The starting design was a nanobody (VHH) of 119 residues, set against helices and adjoining loops of its target, a bacterial AraC-type helix-turn-helix transcriptional regulator. All structures and binding changes described here were computed, not measured in the laboratory.

Target sequence: MLRGNNGRRLYEIAAGDSQTQRVTRAVNWLNVHYAEPLRIDELARVANLGNSTLHHRFKALTAMSPLQYQKQLRLQEARRLMINEGLDVSSACYRVGYESPSQFSREYSRQFGCPPSADVNRVRQII

Starting nanobody: EVQLVESGGGVVQPGGSLRLSCAASGSIPDVLFMAWYRQAPGKQRELVALIRRSGRTFSADSVKGRFTISRVNAKDTVYLQMNSLRPEDTALYYCYMFKPEGDNRVYYWGQGTLVTVSS

In silico complex, binder last:
């Protein structure tokens, strides 16, 4: 277990876990701070990584850049707020950190296939 | 555990003013934003105003120019100054706080304070 194939696998998992743990700190930080402006240097400090290394490893782990990941978080939360909590489109837009309703609507449509107002109207009941 | 306690609600005539306050119990060093929501009878709860840790604010279109949210960091208190009140502002007003706890998003709600604008 400790030395053969299992030992090598555990050693590789431990080394990957250390790098994964650093990037995971950046992911977890974004999951909480999604509504604040994204600062790559701050995110890199959270992960204890250089900016370039953060970008590459973040994309390797999540298949997205930090900016793309934040956008997804914002749009998913905005949809939840509108559908489940009954916020209007403008309020949800600003609540998740957008400053431009037109940009919000365009990016929402790309993510979900329809504009925010249309998506809310398709759901009969807001929970 | 954080508790939010609202105060300052009451009955006021149209055109009047009220100042709501929300005090948080305990230490709340990493609050990301605080907000006021309101809920009128038979309606869904709506966001009224929000203030981020950066101090940047948002107000709903229905209250823009009339309501101002502000925060005193040393007292962990948020205020809603409500001017030029109208009957449609009649609602239960709730304080809301988003505070990270570790890697989790944690949200706190106050019990609500009633504002009645009667003509």
């Amino acid at each position: 277990m400790l030395r053969g194939n299992n030992g090598r696998r555990l050693y590789e998992i431990a080394a990957g876990d250390s790098q994964t743990q650093r990037v995971t700190r950046a992911v977890n930080w974004l999951n909480v701070h999604y509504a604040e402006p994204l600062r790559i240097d701050e995110l890199a400090r959270v992960a204890n990584l250089g900016n370039s290394t953060l970008h590459h490893r973040f994309k390797a782990l999540t298949a997205m850049s930090p900016l793309q990941y934040q956008k997804q978080l914002r749009l998913q939360e905005a949809r939840r707020l509108m559908i489940n909590e009954g916020l209007d489109v403008s309020s949800a837009c600003y609540r998740v950190g957008y400053e431009s309703p037109s940009q919000f609507s365009r990016e929402y449509s790309r993510q979900f296939g329809c504009p925010p107002s249309a998506d809310v109207n398709r759901v009969r009941q807001i929970i | 555990e954080v508790q939010l306690v609202e105060s300052g609600g009451g009955v006021v005539q149209p055109g009047g003013s009220l100042r709501l306050s929300c005090a948080a119990s305990g230490s709340i060093p990493d609050v990301l934003f605080m907000a006021w929501y309101r809920q009128a009878p038979g309606k869904q709860r709506e966001l009224v105003a929000l203030i981020r840790r950066s101090g940047r604010t948002f107000s709903a279109d229905s209250v823009k120019g009339r309501f101002t949210i502000s925060r005193v960091n040393a007292k962990d208190t948020v205020y809603l100054q409500m001017n030029s009140l109208r009957p449609e502002d009649t609602a239960l007003y709730y304080c809301y706080m988003f505070k990270p706890e570790g890697d989790n998003r944690v949200y706190y709600w106050g019990q609500g304070t009633l504002v009645t604008v009667s003509s």

Residues are numbered sequentially along each chain, not by an antibody scheme. All three binding loops (CDRs) met the target. In CDR1, Leu32 lay against target Val32 and His33, and Phe33 against target Arg95. In CDR2, Leu50 also touched Arg95, Arg52 hydrogen-bonded to the backbone of target Tyr94, and Phe58 rested on target Ser91 and Tyr94. Arg53 and Arg56 of the same loop formed salt bridges with target Glu36 and Glu99, respectively. In CDR3, Tyr96 hydrogen-bonded to target Arg95 and Asp103 to target Asn28, while Pro100 touched target Val32 and Arg105 paired with target Glu77. Framework Leu47 added a contact with target Ser91.

Each trial mutated the template, meaning the best design up to that point, and was compared with it.

In trial 1, the binder bearing proline 100 to alanine was predicted to engage the target more tightly than the template. Pro100 had rested on target Val32, whereas Ala100 only grazed Val32 and His33. The contacts did not explain the gain, although removing proline's backbone constraint may have let CDR3 settle more comfortably. The mutation was kept.

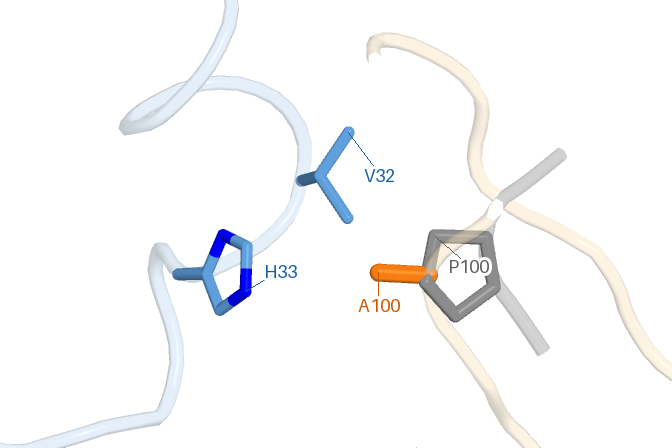
Proline 100 to alanine, with the old side chain in gray, the new one in orange, and target Val32 and His33 in blue. These views use one predicted model apiece and draw its polar contacts as dashes; some don't hold up in repeat predictions, and the text doesn't count them.

For trial 2, phenylalanine 58 to glutamine, the prediction was impaired binding. Gln58 still lay against target Tyr94 and added a hydrogen bond to the backbone of target Tyr98. That bond apparently did not repay the loss of an aromatic ring, perhaps because an amide must shed water to form it. The template was unchanged.

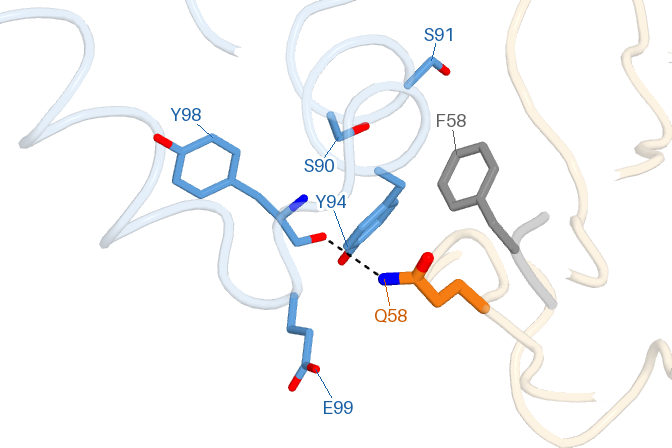
Phenylalanine 58 to glutamine, near target Ser91, Tyr94 and Tyr98.

In trial 3, arginine 56 to serine together with phenylalanine 58 to isoleucine strongly disfavored modelled binding. Ser56 made no stable contact where arginine had paired with target Glu99. Ile58 stayed against target Tyr94, but binder Arg52 lost its hydrogen bond to that residue's backbone. The missing salt bridge was a plausible cause, though the two mutations were not separated here. Neither was kept.

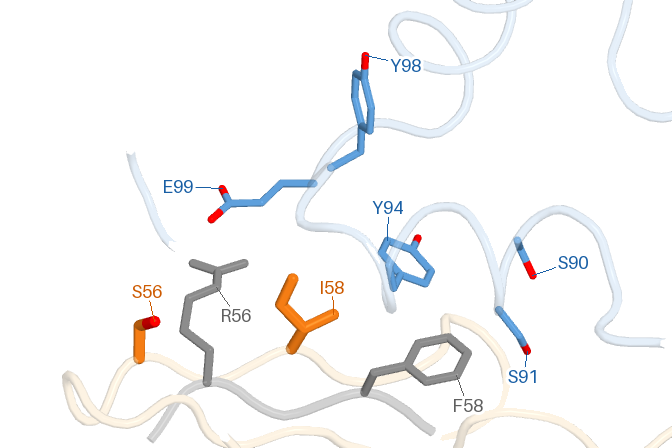
Arginine 56 to serine and phenylalanine 58 to isoleucine, near target Tyr94 and Glu99.

Trial 4, aspartate 103 to leucine, was computed to be strongly affinity-reducing. Leu103 still touched target Asn28 but could not reproduce the aspartate's hydrogen bond, and it found no new partner. It seemed to give up a polar interaction for nothing in return, and it was discarded.

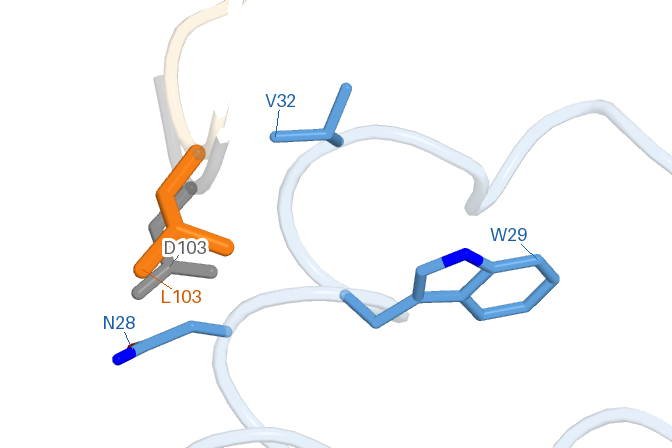
Aspartate 103 to leucine, beside target Asn28, Trp29 and Val32.

In trial 5, the binder carrying phenylalanine 33 to valine and phenylalanine 58 to asparagine was expected to hold the target far less tightly than the template. The two rings had lain against target Arg95 and Tyr94, respectively. The variant could not be placed reliably, so its contacts were unknown. Shrinking both side chains may have removed too much packing surface, and the pair was dropped.

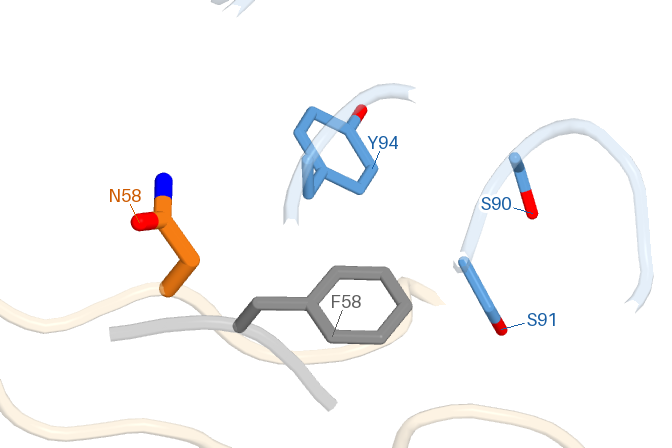
Phenylalanine 58 to asparagine, near target Ser90, Ser91 and Tyr94.

Modelling of trial 6, arginine 105 to methionine, indicated severely impaired binding. Arg105 had hydrogen-bonded to the backbone of target Asn31, lain along Val32 and Tyr34, and formed a salt bridge with Glu77. No dependable arrangement emerged for the variant. Methionine is long enough to pack but lacks the charged, hydrogen-donating tip, which was probably important here. Arg105 stayed.

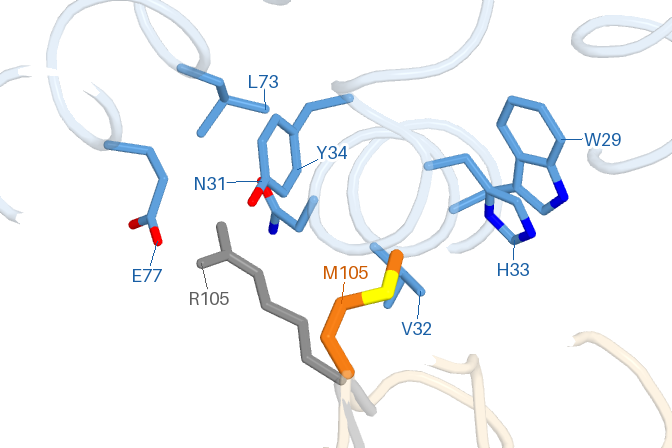
Arginine 105 to methionine, overlaid on the earlier design's pose, with target Asn31, Val32, Tyr34 and Glu77.

In trial 7, arginine 52 to histidine within CDR2 favored predicted binding. The hydrogen bond to the backbone of target Tyr94 disappeared, His52 only brushed target Ala35 and Tyr94, and the binder shifted on the target. These sparse contacts did not account for the gain; the more compact side chain may have allowed better overall seating. This variant, with Ala100 and His52, became the template.

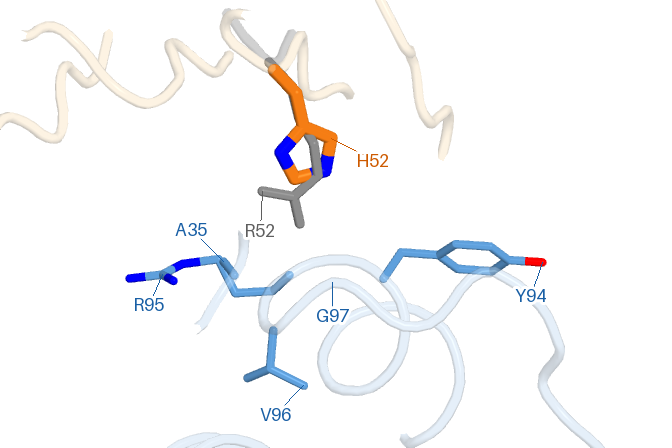
Arginine 52 to histidine, near target Ala35, Tyr94 and Arg95.

Trial 8, leucine 32 to tyrosine, was predicted to reduce affinity sharply. Binder Leu32 had fitted against target Val32 and His33, but with tyrosine the binder's position became uncertain. The longer, rigid ring may have been too bulky for the site, and leucine was retained.

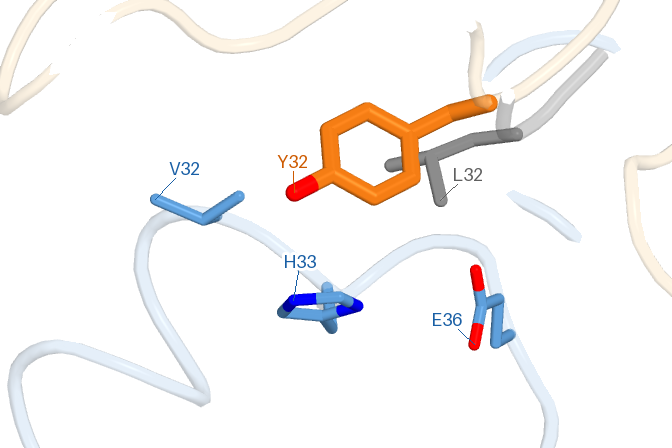
Binder leucine 32 to tyrosine, near target Val32, His33 and Glu36.

In trial 9, the binder bearing arginine 56 to glutamine was modelled as engaging the target much less tightly than the template. Arg56 had both lain against target Glu99 and paired with its charge; the variant gave no trustworthy complex. Glutamine can donate hydrogen bonds, so the result suggested that polarity alone was insufficient. The mutation was rejected.

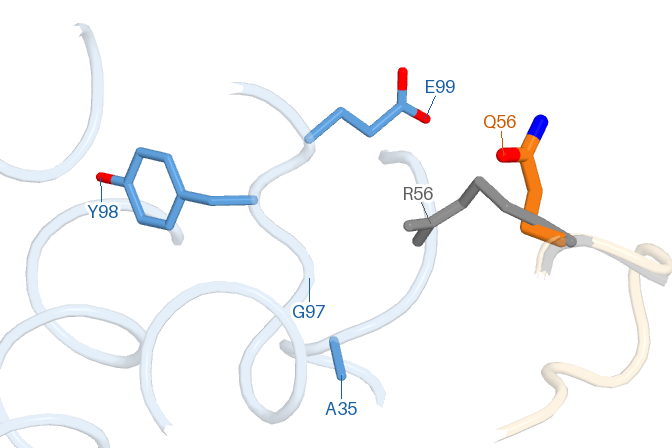
Arginine 56 to glutamine, superimposed on the earlier design's pose, with target Gly97, Tyr98 and Glu99.

For trial 10, arginine 56 to asparagine, the calculation gave greatly impaired binding. Again no placement was reliable enough to read contacts from. Asparagine is neutral and shorter still than glutamine, consistent with target Glu99 calling for a long, positive partner. The template kept Arg56.

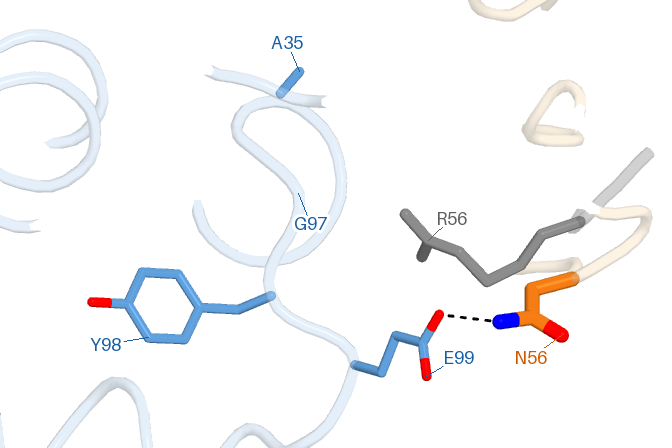
Arginine 56 to asparagine, near target Gly97, Tyr98 and Glu99.

In trial 11, arginine 53 to phenylalanine combined with arginine 105 to phenylalanine heavily disfavored predicted binding. The arginines had formed salt bridges with target Glu36 and Glu77, which uncharged rings cannot do, and the variant's position was unresolved. Lost charge pairing was a likely cause, but the share due to position 53 remained unknown. Both mutations were set aside.

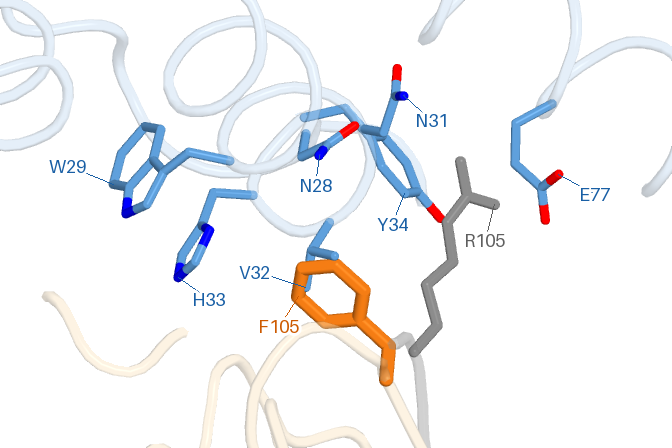
Arginine 105 to phenylalanine, laid onto the earlier design's pose, with target Asn31, Val32, Tyr34 and Glu77.

Trial 12, leucine 32 to phenylalanine, was strongly affinity-reducing in the prediction. Leucine's fit against target Val32 and His33 gave way to an uncertain complex. Because phenylalanine lacks tyrosine's hydroxyl, the ring's size or shape seemed the common difficulty. The template stood.

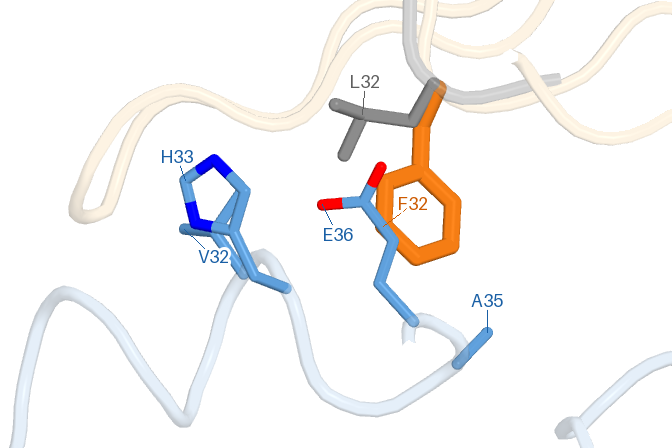
Binder leucine 32 to phenylalanine, overlaid on the earlier design's pose, with target Val32, His33 and Glu36.

In trial 13, the binder bearing phenylalanine 33 to leucine and aspartate 103 to tyrosine was predicted to engage the target more tightly than the template. Leu33 preserved the packing against target Arg95. Tyr103 gave up the hydrogen bond to target Asn28 but spread across Arg25, Asn28 and Trp29 on one helix. Elsewhere, binder His52 gained a hydrogen bond to the backbone of target Tyr94, and binder Phe58 reached target Ser90. A broad ring at position 103 may have repaid the lost bond as leucine had not in trial 4, but neither mutation was tested alone. Both entered the template.

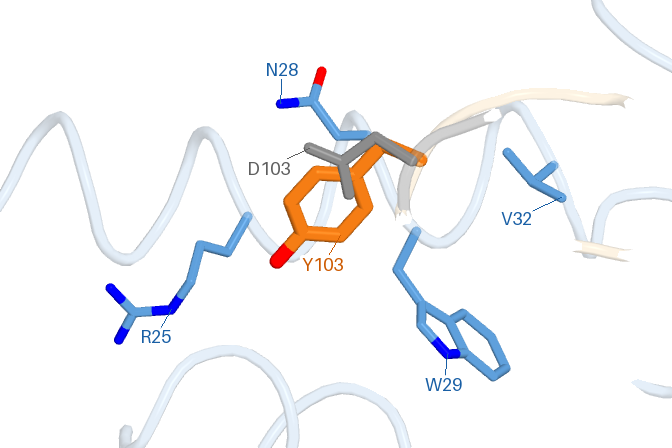
Aspartate 103 to tyrosine, beside target Arg25, Asn28 and Trp29.

Modelling of trial 14, phenylalanine 98 to valine, indicated impaired binding. In the template, Phe98 of CDR3 rested on target Tyr34, whereas Val98 scarcely reached target Arg95. Binder Tyr37 gained a hydrogen bond to Arg95, and binder His52 came to lie against it. However, binder Arg53 exchanged its salt bridge to target Glu36 for a hydrogen bond from its own backbone, Phe58 left target Ser90, and Tyr103 left target Trp29. The ring therefore appeared to support the wider interface, and it was retained.

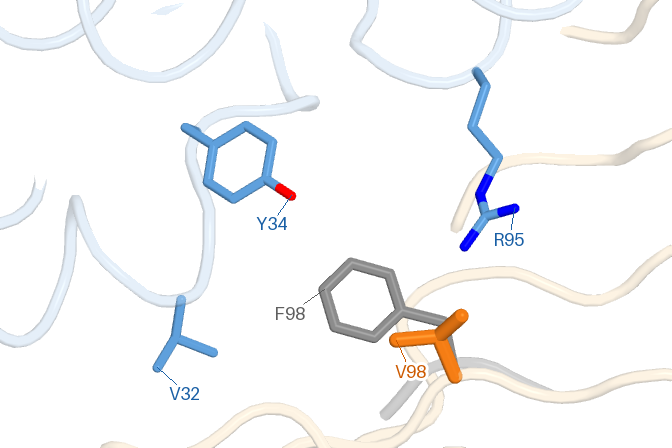
Phenylalanine 98 to valine, near target Val32, Tyr34 and Arg95.

In trial 15, histidine 52 to tryptophan with tyrosine 103 to asparagine strongly disfavored computed binding. Trp52 leaned on target Ala35 instead of bonding to the Tyr94 backbone. Asn103 touched and hydrogen-bonded to target Asn28 but no longer covered Arg25 or Trp29. Binder Tyr37 and Ala100 gained packing against target Leu87 and Val32, respectively, while Phe58 lost target Ser90 and Ser91, and Arg105 lost target Val32. The losses apparently outweighed the gains, though neither mutation could be singled out. Both were discarded.

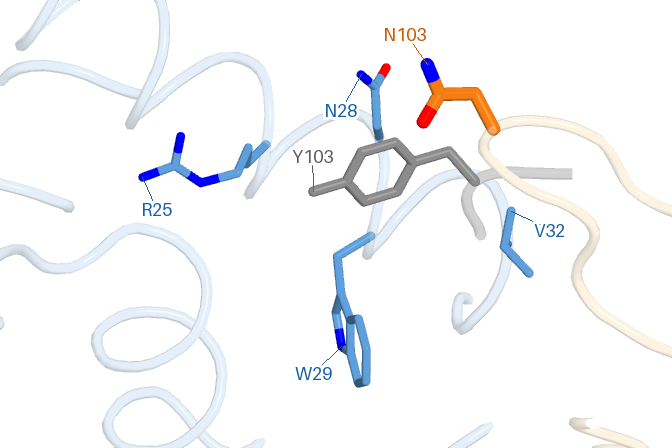
Tyrosine 103 to asparagine, beside target Arg25, Asn28 and Trp29.

Trial 16, leucine 32 to tryptophan, was predicted to be severely affinity-reducing. Leu32 had touched target Val32 in the template, and the variant could not be positioned with confidence. As with tyrosine and phenylalanine, crowding was a reasonable inference, and the mutation was not adopted.

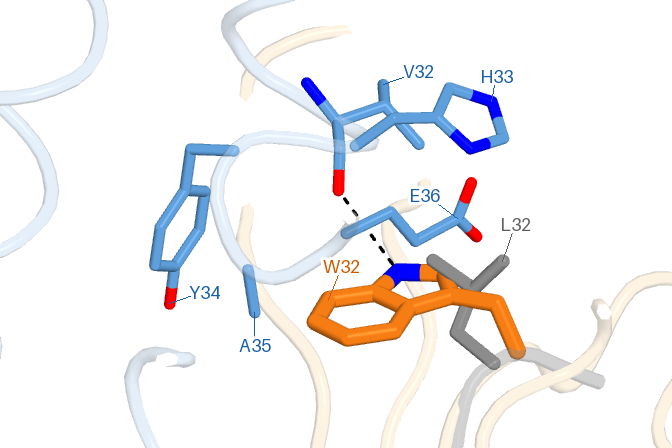
Binder leucine 32 to tryptophan, near target Val32, His33 and Tyr34.

The best design overall carried phenylalanine 33 to leucine, arginine 52 to histidine, proline 100 to alanine and aspartate 103 to tyrosine. It was predicted to bind far better than the starting design, and its interface was modelled with confidence.

Final nanobody: EVQLVESGGGVVQPGGSLRLSCAASGSIPDVLLMAWYRQAPGKQRELVALIHRSGRTFSADSVKGRFTISRVNAKDTVYLQMNSLRPEDTALYYCYMFKAEGYNRVYYWGQGTLVTVSS

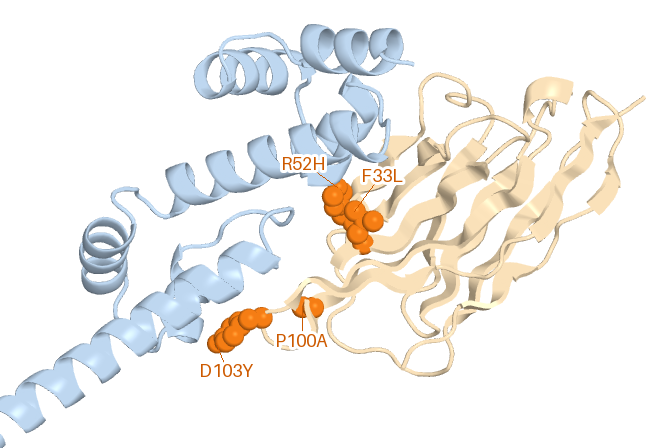
The final complex, with the target in pale blue, the binder in pale orange, and side chains that differ from the start as orange spheres.

Taken together, the predictions favored a binder that met the target's glutamates with long, positive side chains: Arg56 for Glu99, Arg105 for Glu77 and, less certainly, Arg53 for Glu36. They favored aromatic rings against the target's tyrosines, with Phe58 on Tyr94 and Phe98 on Tyr34. Binder Tyr103, covering target Arg25, Asn28 and Trp29, was favored in company with Leu33, which joined Leu50 and Tyr96 around target Arg95. More modest side chains were preferred elsewhere in the binder: leucine at 32, histidine at 52 and alanine at 100. The changes to avoid were aromatic bulk at 32, neutral replacements at 56 or 105, loss of the ring at 58 or 98, and leucine at 103.